# Editing a nanobody against an Enterobacter tail assembly chaperone

Let us begin with a tryptophan. It lay on a strand of our target, a tail assembly chaperone from Enterobacter, in a site rich in tyrosine and phenylalanine rings.

Here is the target, possibly one domain of the full protein: MIMGTAYVWSPSSSGFYPESEKERLKEIGAWPSDGVEVTEEEYEALFQVPPGKYIDTVDGRPGWVSAPTPPNSELLAKAISDLSAVYKSDINELNTAYLAAIVNDGPTEATKQLAVRNQITARKAKYATDIQEAKSRYPV

And here is the starting nanobody: QVQLQESGGGLVQAGGSLRLSCAASGSISGFLFLTWYRQAPGKQREWVATMDRDGDTLYASSVEGRFTLSRDNAKNTVYLQMNSLKPEDTAVYYCNLNDRRGSYWGQGTQVTVSS

Computed backbone of the complex, before any changes:
């Protein structure tokens, strides 16, 4: 069990270097000259990274840095793309069901066709609503 | 948001080889560091190898000369080539990607080396 310093953090390389490898890394010229001592406890705590953060240098030591928030234009484009993919899949399924209702002659054919047409109409309305909600969430 | 998936683990005889993959759902060209760790039952996670942002690689002395990191930015994948495997290499292997989008872990891939 190693007490005290277990790693160094190099601000210039943005990386950790284990003390257990210090002698070998010095011999090949890979040990950082700007290392800041980090205990095992600090190291383990640093890797409990909160959402939206990453490990980098904060005031000369390893710490949590906030990742840049993407601009709303990027977030909206992604949201619309995801919504469109699901919509296309759902509409394809409904179109297949409609074709099945057309080819299956029988006493309930018109009722089945109407039911699927109503589902298609509702799905289109939902897609329009979902797009409006996404635009409201990510105003540009 | 990046998702990581390790693969390539399995059962292998001592002296054998495996290649692990850490596949990312987005670009890996801008990471600050990417690290492989391993964890055997009842033990703490152990550092295995790191690729820094310049593409330089570092290895724990227990694997130096046997394991090699490489990356394929077109496939958003980092590979850990493991040669001359020993029973003490038996563990779940995890990759960690730390970059400006966040810090990410995969779910792990089991490597078992039989004597």
């Amino acid at each position: 069990m190693i007490m005290g310093t277990a790693y160094v953090w190099s601000p210039s390389s943005s990386g950790f270097y284990p003390e257990s490898e210090k002698e070998r890394l010095k011999e090949i010229g890979a040990w950082p000259s700007d290392g800041v001592e980090v205990t095992e406890e600090e190291y383990e705590a640093l890797f409990q990274v909160p959402p939206g953060k990453y490990i980098d240098t904060v005031d000369g030591r390893p710490g949590w840095v906030s990742a840049p928030t993407p601009p709303n234009s990027e977030l909206l484009a992604k949201a619309i793309s995801d919504l469109s993919a699901v919509y296309k899949s759902d509409i394809n399924e409904l179109n297949t069901a409609y074709l099945a209702a057309i080819v299956n002659d029988g006493p309930t054919e018109a009722t089945k066709q109407l039911a699927v047409r109503n589902q298609i109409t509702a799905r289109k309305a939902k897609y329009a609503t979902d797009i409006q909600e996404a635009k409201s969430r990510y105003p540009v | 948001q990046v998702q990581l998936q390790e693969s390539g683990g399995g059962l292998v005889q001592a002296g054998g080889s495996l290649r692990l993959s850490c596949a990312a759902s987005g670009s890996i060209s801008g990471f600050l560091f990417l690290t492989w760790y391993r964890q055997a039952p009842g033990k703490q996670r152990e550092w295995v190898a790191t690729m820094d942002r310049d593409g330089d690689t570092l290895y724990a002395s227990s694997v130096e000369g046997r394991f090699t990191l490489s990356r394929d930015n077109a496939k958003n994948t980092v590979y850990l080539q493991m040669n001359s495997l020993k029973p003490e290499d038996t563990a779940v292997y995890y990759c960690n990607l730390n970059d400006r989008r966040g810090s990410y872990w995969g779910q792990g891939t089991q490597v078992t080396v039989s004597s």

Numbering runs sequentially along each chain, without any antibody convention. All structures and binding effects came from a computer model's assessment of the interface, and none was measured.

At the outset, binder F33 in CDR1 rested against that tryptophan, target W9, and against target F16 and F47. CDR3 hydrogen-bonded to the backbone of target K53 and I55, while CDR2 and the framework met target Y17, P18, E21 and R24. Each mutant was built on the best design so far, the working design, and compared with it.

## 1. N96E and G102E

With N96E and G102E, the nanobody was predicted to bind far more weakly. In CDR3, N96 had leaned on target F47, and G102 had grazed target K53, Y54 and A67. The mutant could not be placed reliably. A charge beside a phenyl ring may have been costly, but either edit could have been responsible.

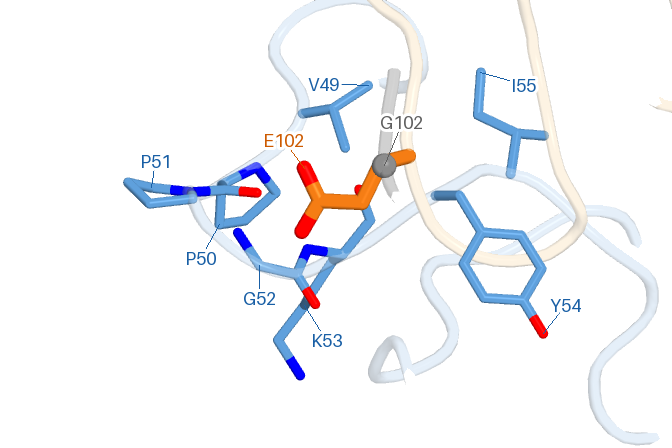
G102E is overlaid on the earlier pose near target K53 and Y54, with the old residue gray, the new orange and the target blue. Only one of the repeated predictions is pictured each time, with dashes for its possible hydrogen bonds; the description keeps to bonds found in a majority of the models.

## 2. L32Y

L32Y, in CDR1, brought a large predicted loss. The leucine had nestled against target S14, Y54 and D56, and the mutant had no trustworthy pose. Perhaps a long, rigid ring did not fit there.

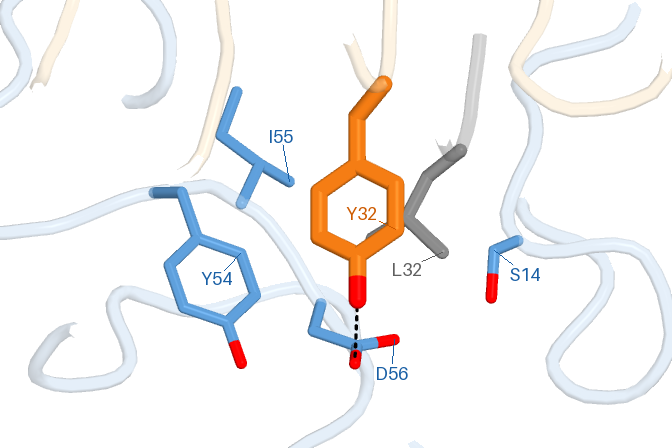
L32Y is shown with target S14, Y54 and D56.

## 3. N98W

N98W, in CDR3, was computed to be highly unfavorable. The asparagine had lain against target I55 and hydrogen-bonded to its backbone. No dependable complex emerged, but tryptophan probably could not reproduce a small amide's bonding geometry.

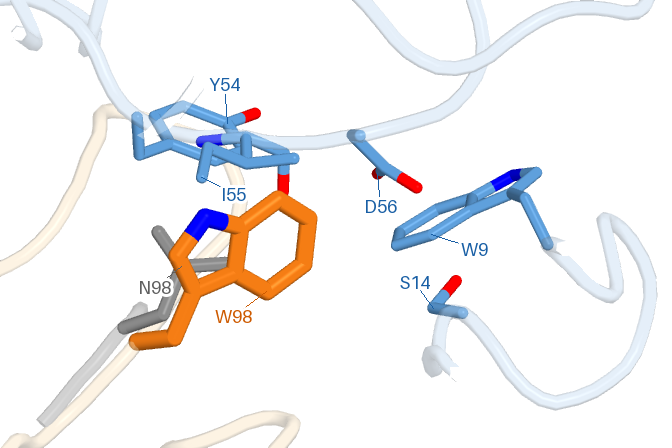
N98W is overlaid on the earlier pose beside target W9, Y54 and I55.

## 4. L32I and G102S

The pair L32I and G102S was far inferior by the score. One edit moved a side-chain branch beside target Y54, and the other replaced a flexible glycine near target K53. The mutant's position was uncertain, and the two effects could not be separated.

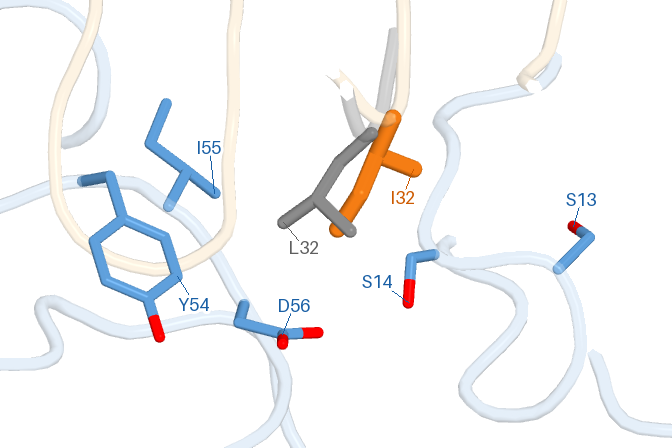
L32I is overlaid on the earlier pose near target S14, Y54 and D56.

## 5. L58Y and R100F

Combining L58Y and R100F was predicted to be damaging. L58 in CDR2 had touched target Y17, and R100 in CDR3 had lain against target Y54. Aromatic rings can stack on tyrosines when the geometry allows, but this mutant yielded no convincing arrangement.

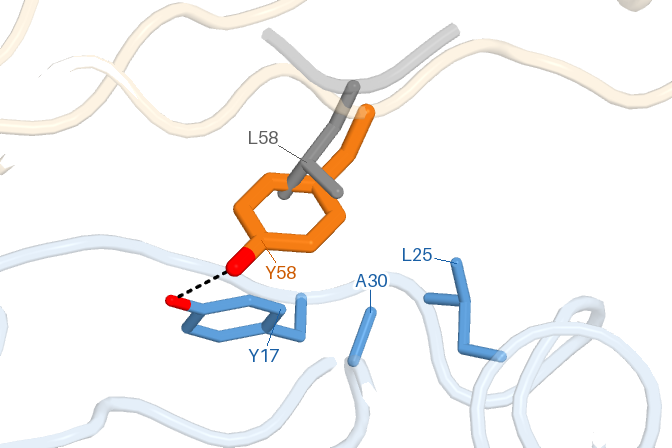
L58Y appears with target Y17, L25 and A30.

## 6. L32I and F33V

L32I with F33V produced a large predicted loss, leaving the pose unresolved. Valine was plausibly too short to reach target W9, F16 and F47 as phenylalanine had, although the neighboring edit may have contributed.

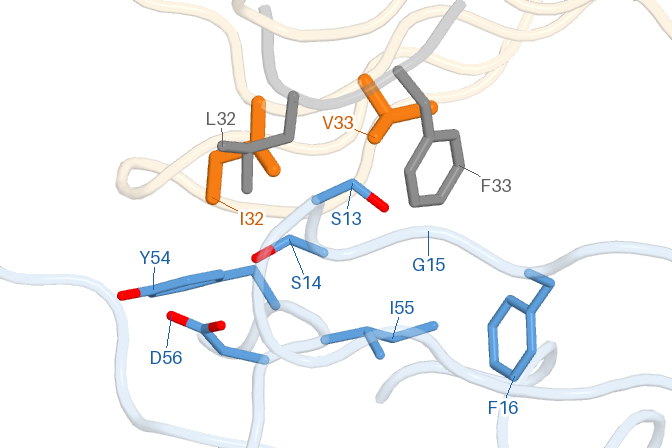
L32I and F33V appear with target S14, F16 and Y54.

## 7. L32I and N96H

The mutant carrying L32I and N96H was predicted to bind more tightly, and it became the working design. Binder I32 kept target Y54 but gave up S14 and D56. Binder H96 met target F47, as the asparagine had, now offering a ring to a ring. Notice that L32I had also been in two heavy losses: a pair's outcome said little about either member alone.

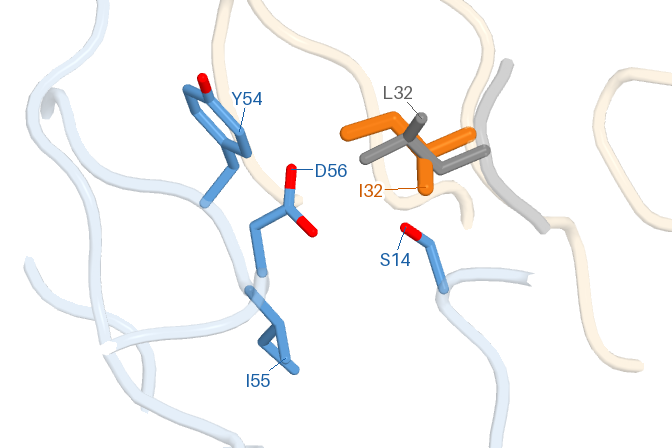
L32I is shown beside target S14, Y54 and D56.

## 8. R100K

R100K was predicted to be tolerated, with essentially no change, and was not kept. Lysine lay against target Y54 just as arginine had, and binder I32 picked up target S14. Either long, positive side chain seemed to serve.

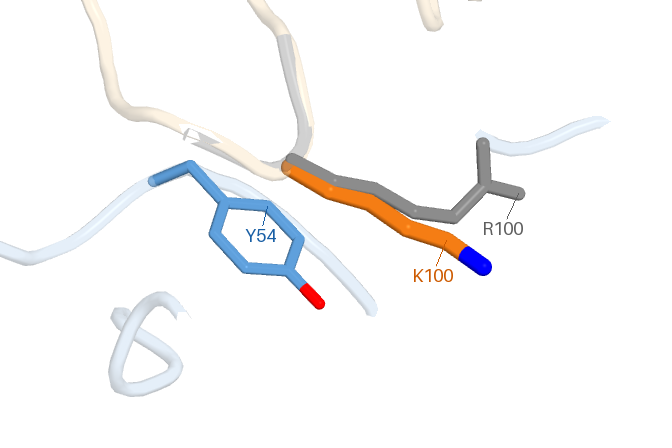
R100K appears beside target Y54.

## 9. R53N and L58V

Two CDR2 edits, R53N and L58V, were together computed to be unfavorable. Binder R53 had hydrogen-bonded to target S14, whereas the shorter asparagine only brushed S13 and S14. Binder V58 retained target Y17 and added L25, so the lost bond was the likelier cause.

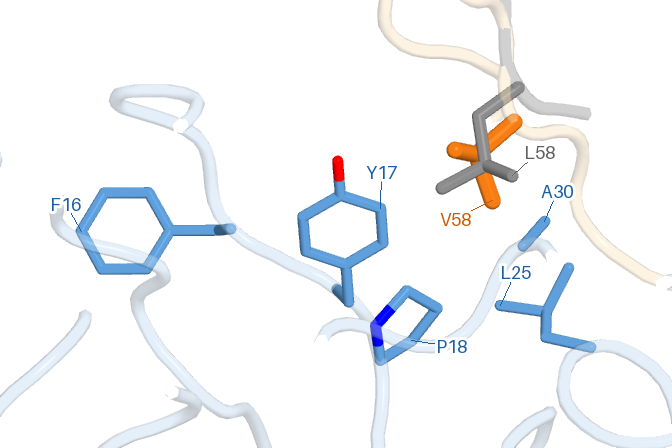
L58V is shown among target Y17, P18 and L25.

## 10. F33M and G102Q

A large predicted loss followed F33M and G102Q. Binder F33 had been touching target W9, F16, F47 and I55, and the mutant could not be positioned with confidence. Losing the flat ring, the glycine's flexibility or both might explain it.

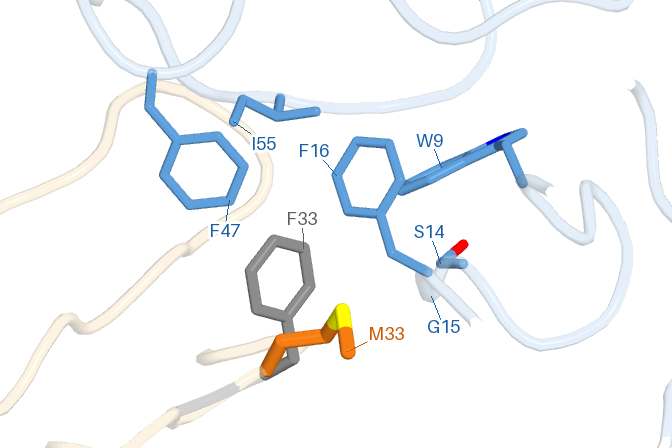
F33M is overlaid on the earlier pose among target W9, F16, F47 and I55.

## 11. F33W and R101A

F33W with R101A was superior by the score, and both edits were carried forward. Binder W33 kept target W9, F16, F47 and I55 and extended to S14 and G15. Position 101 in CDR3 merely skimmed target A67 before and after. The broader ring probably covered this aromatic patch more fully, though neither edit was tested alone.

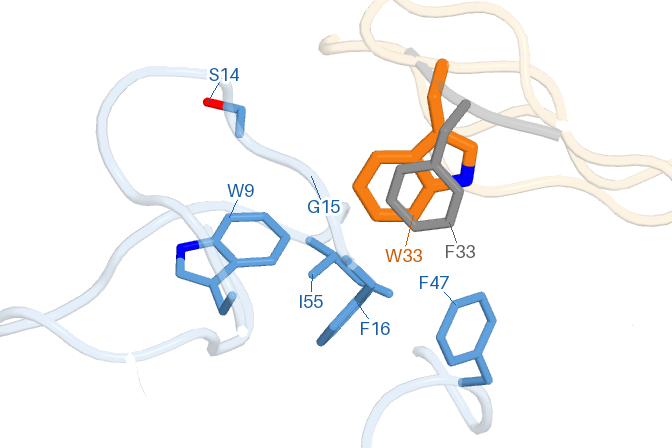
F33W appears with target W9, S14, G15, F16, F47 and I55.

## 12. Y59W

Y59W, in CDR2, left predicted binding about the same and was set aside. Both residues hydrogen-bonded to target R24 through their own backbone, so the bond did not require a particular ring.

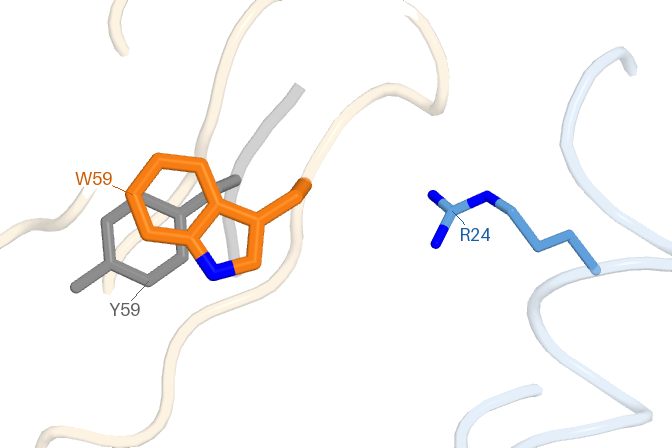
Y59W is shown beside target R24.

## 13. G102F and Y104H

G102F and Y104H made a mutant that was inferior by the score. Binder position 102 still only grazed target K53 and Y54, and position 104 had no lasting contact either way. Binder W33 even gained a hydrogen bond to the backbone of target S14, and binder S103 reached target Y54. The contacts did not explain this loss.

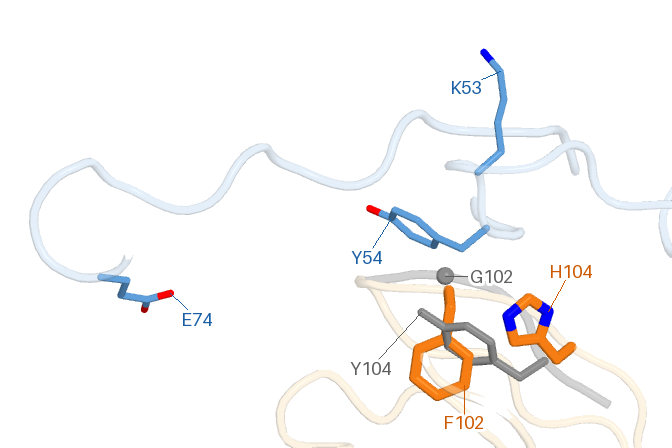
G102F and Y104H appear with target K53, Y54 and E74.

## 14. N98L and A101R

N98L plus A101R was predicted to be severely damaging, and no reliable pose was found. A101R restored an arginine that earlier working designs had accommodated, which cast suspicion on N98L. Leucine is near asparagine in size, but its side chain cannot hydrogen-bond to the backbone of target I55.

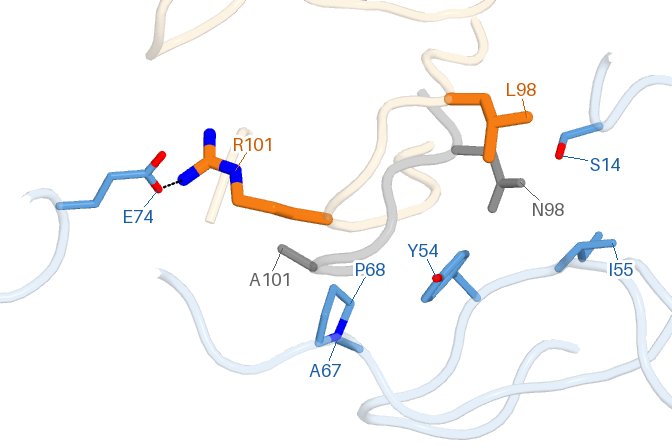
N98L and A101R are shown with target Y54, I55 and A67.

## 15. Y59D and H96I

With Y59D and H96I, the nanobody was predicted to bind more weakly. Binder D59 kept the backbone bond to target R24, binder I96 still met target F47, and binder W33 added a bond to the backbone of target S14. These contacts left the decline unexplained.

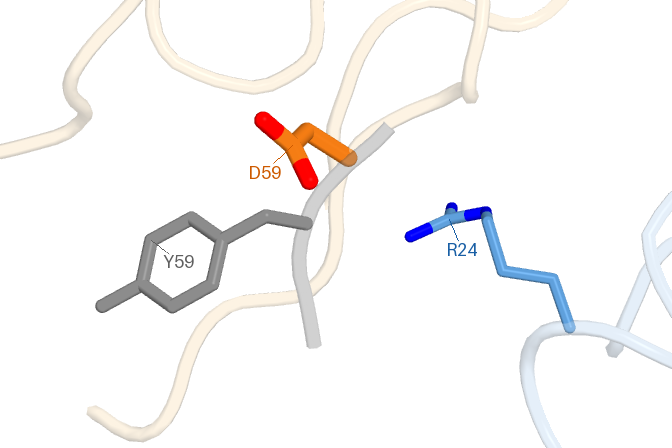
Y59D appears beside target R24.

## 16. W33L

W33L alone caused a large predicted loss. Leucine only brushed target S14, G15 and F16, the contacts with W9, F47 and I55 disappeared, and the nanobody shifted on the target. Here we had a single edit supporting the inference that a large ring anchored this interface.

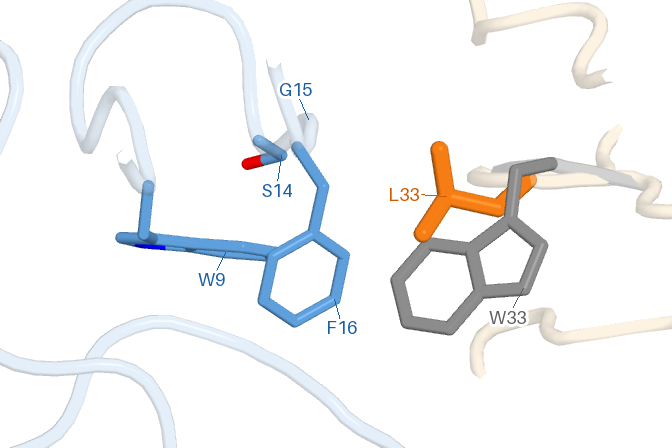
W33L is shown near target W9, S14, G15 and F16, with the old binder overlaid on the new pose.

## 17. R53K

R53K was predicted to be advantageous and was kept. The binder's arginine had hydrogen-bonded to target S14 and the backbone of S12, while lysine bonded to the backbones of both S12 and S13. Its compact charged tip may have suited that loop's carbonyls, with a reach that asparagine had lacked.

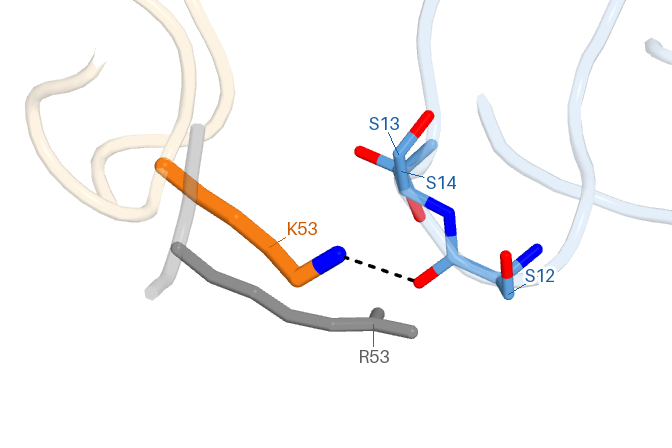
R53K appears with target S12, S13 and S14.

## What this target wants

The best design overall carried L32I, F33W, R53K, N96H and R101A: QVQLQESGGGLVQAGGSLRLSCAASGSISGFIWLTWYRQAPGKQREWVATMDKDGDTLYASSVEGRFTLSRDNAKNTVYLQMNSLKPEDTAVYYCHLNDRAGSYWGQGTQVTVSS

It was predicted to bind far more tightly than the starting nanobody, with a confidently modelled interface.

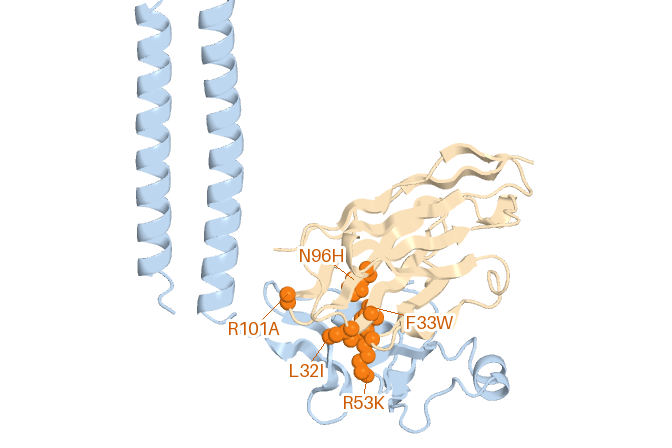
The final complex shows the target in pale blue, the binder in pale orange and the altered side chains as orange spheres.

So what should you take away? The predictions favored a broad aromatic side chain at binder position 33, best of all tryptophan, against target W9, F16, F47 and I55. They also favored side chains that bonded to the target's backbone: binder N98 to target I55, and binder K53 to target S12 and S13. Binder I32 and H96 were favored as a pair, against target Y54 and F47, and either arginine or lysine served at binder position 100.

The framework contributed contacts too, although these went untested. Binder Y37 met target Y43, binder W47 and S61 met target E21, binder W105 met target F47, and binder E64 formed a salt bridge with target R24.

On the binder, the predictions argued against nonaromatic residues at 33, tyrosine at 32 and hydrophobic replacements at 98. Every mutant that replaced G102 also lost ground, always alongside another edit, so keeping that glycine was the cautious choice.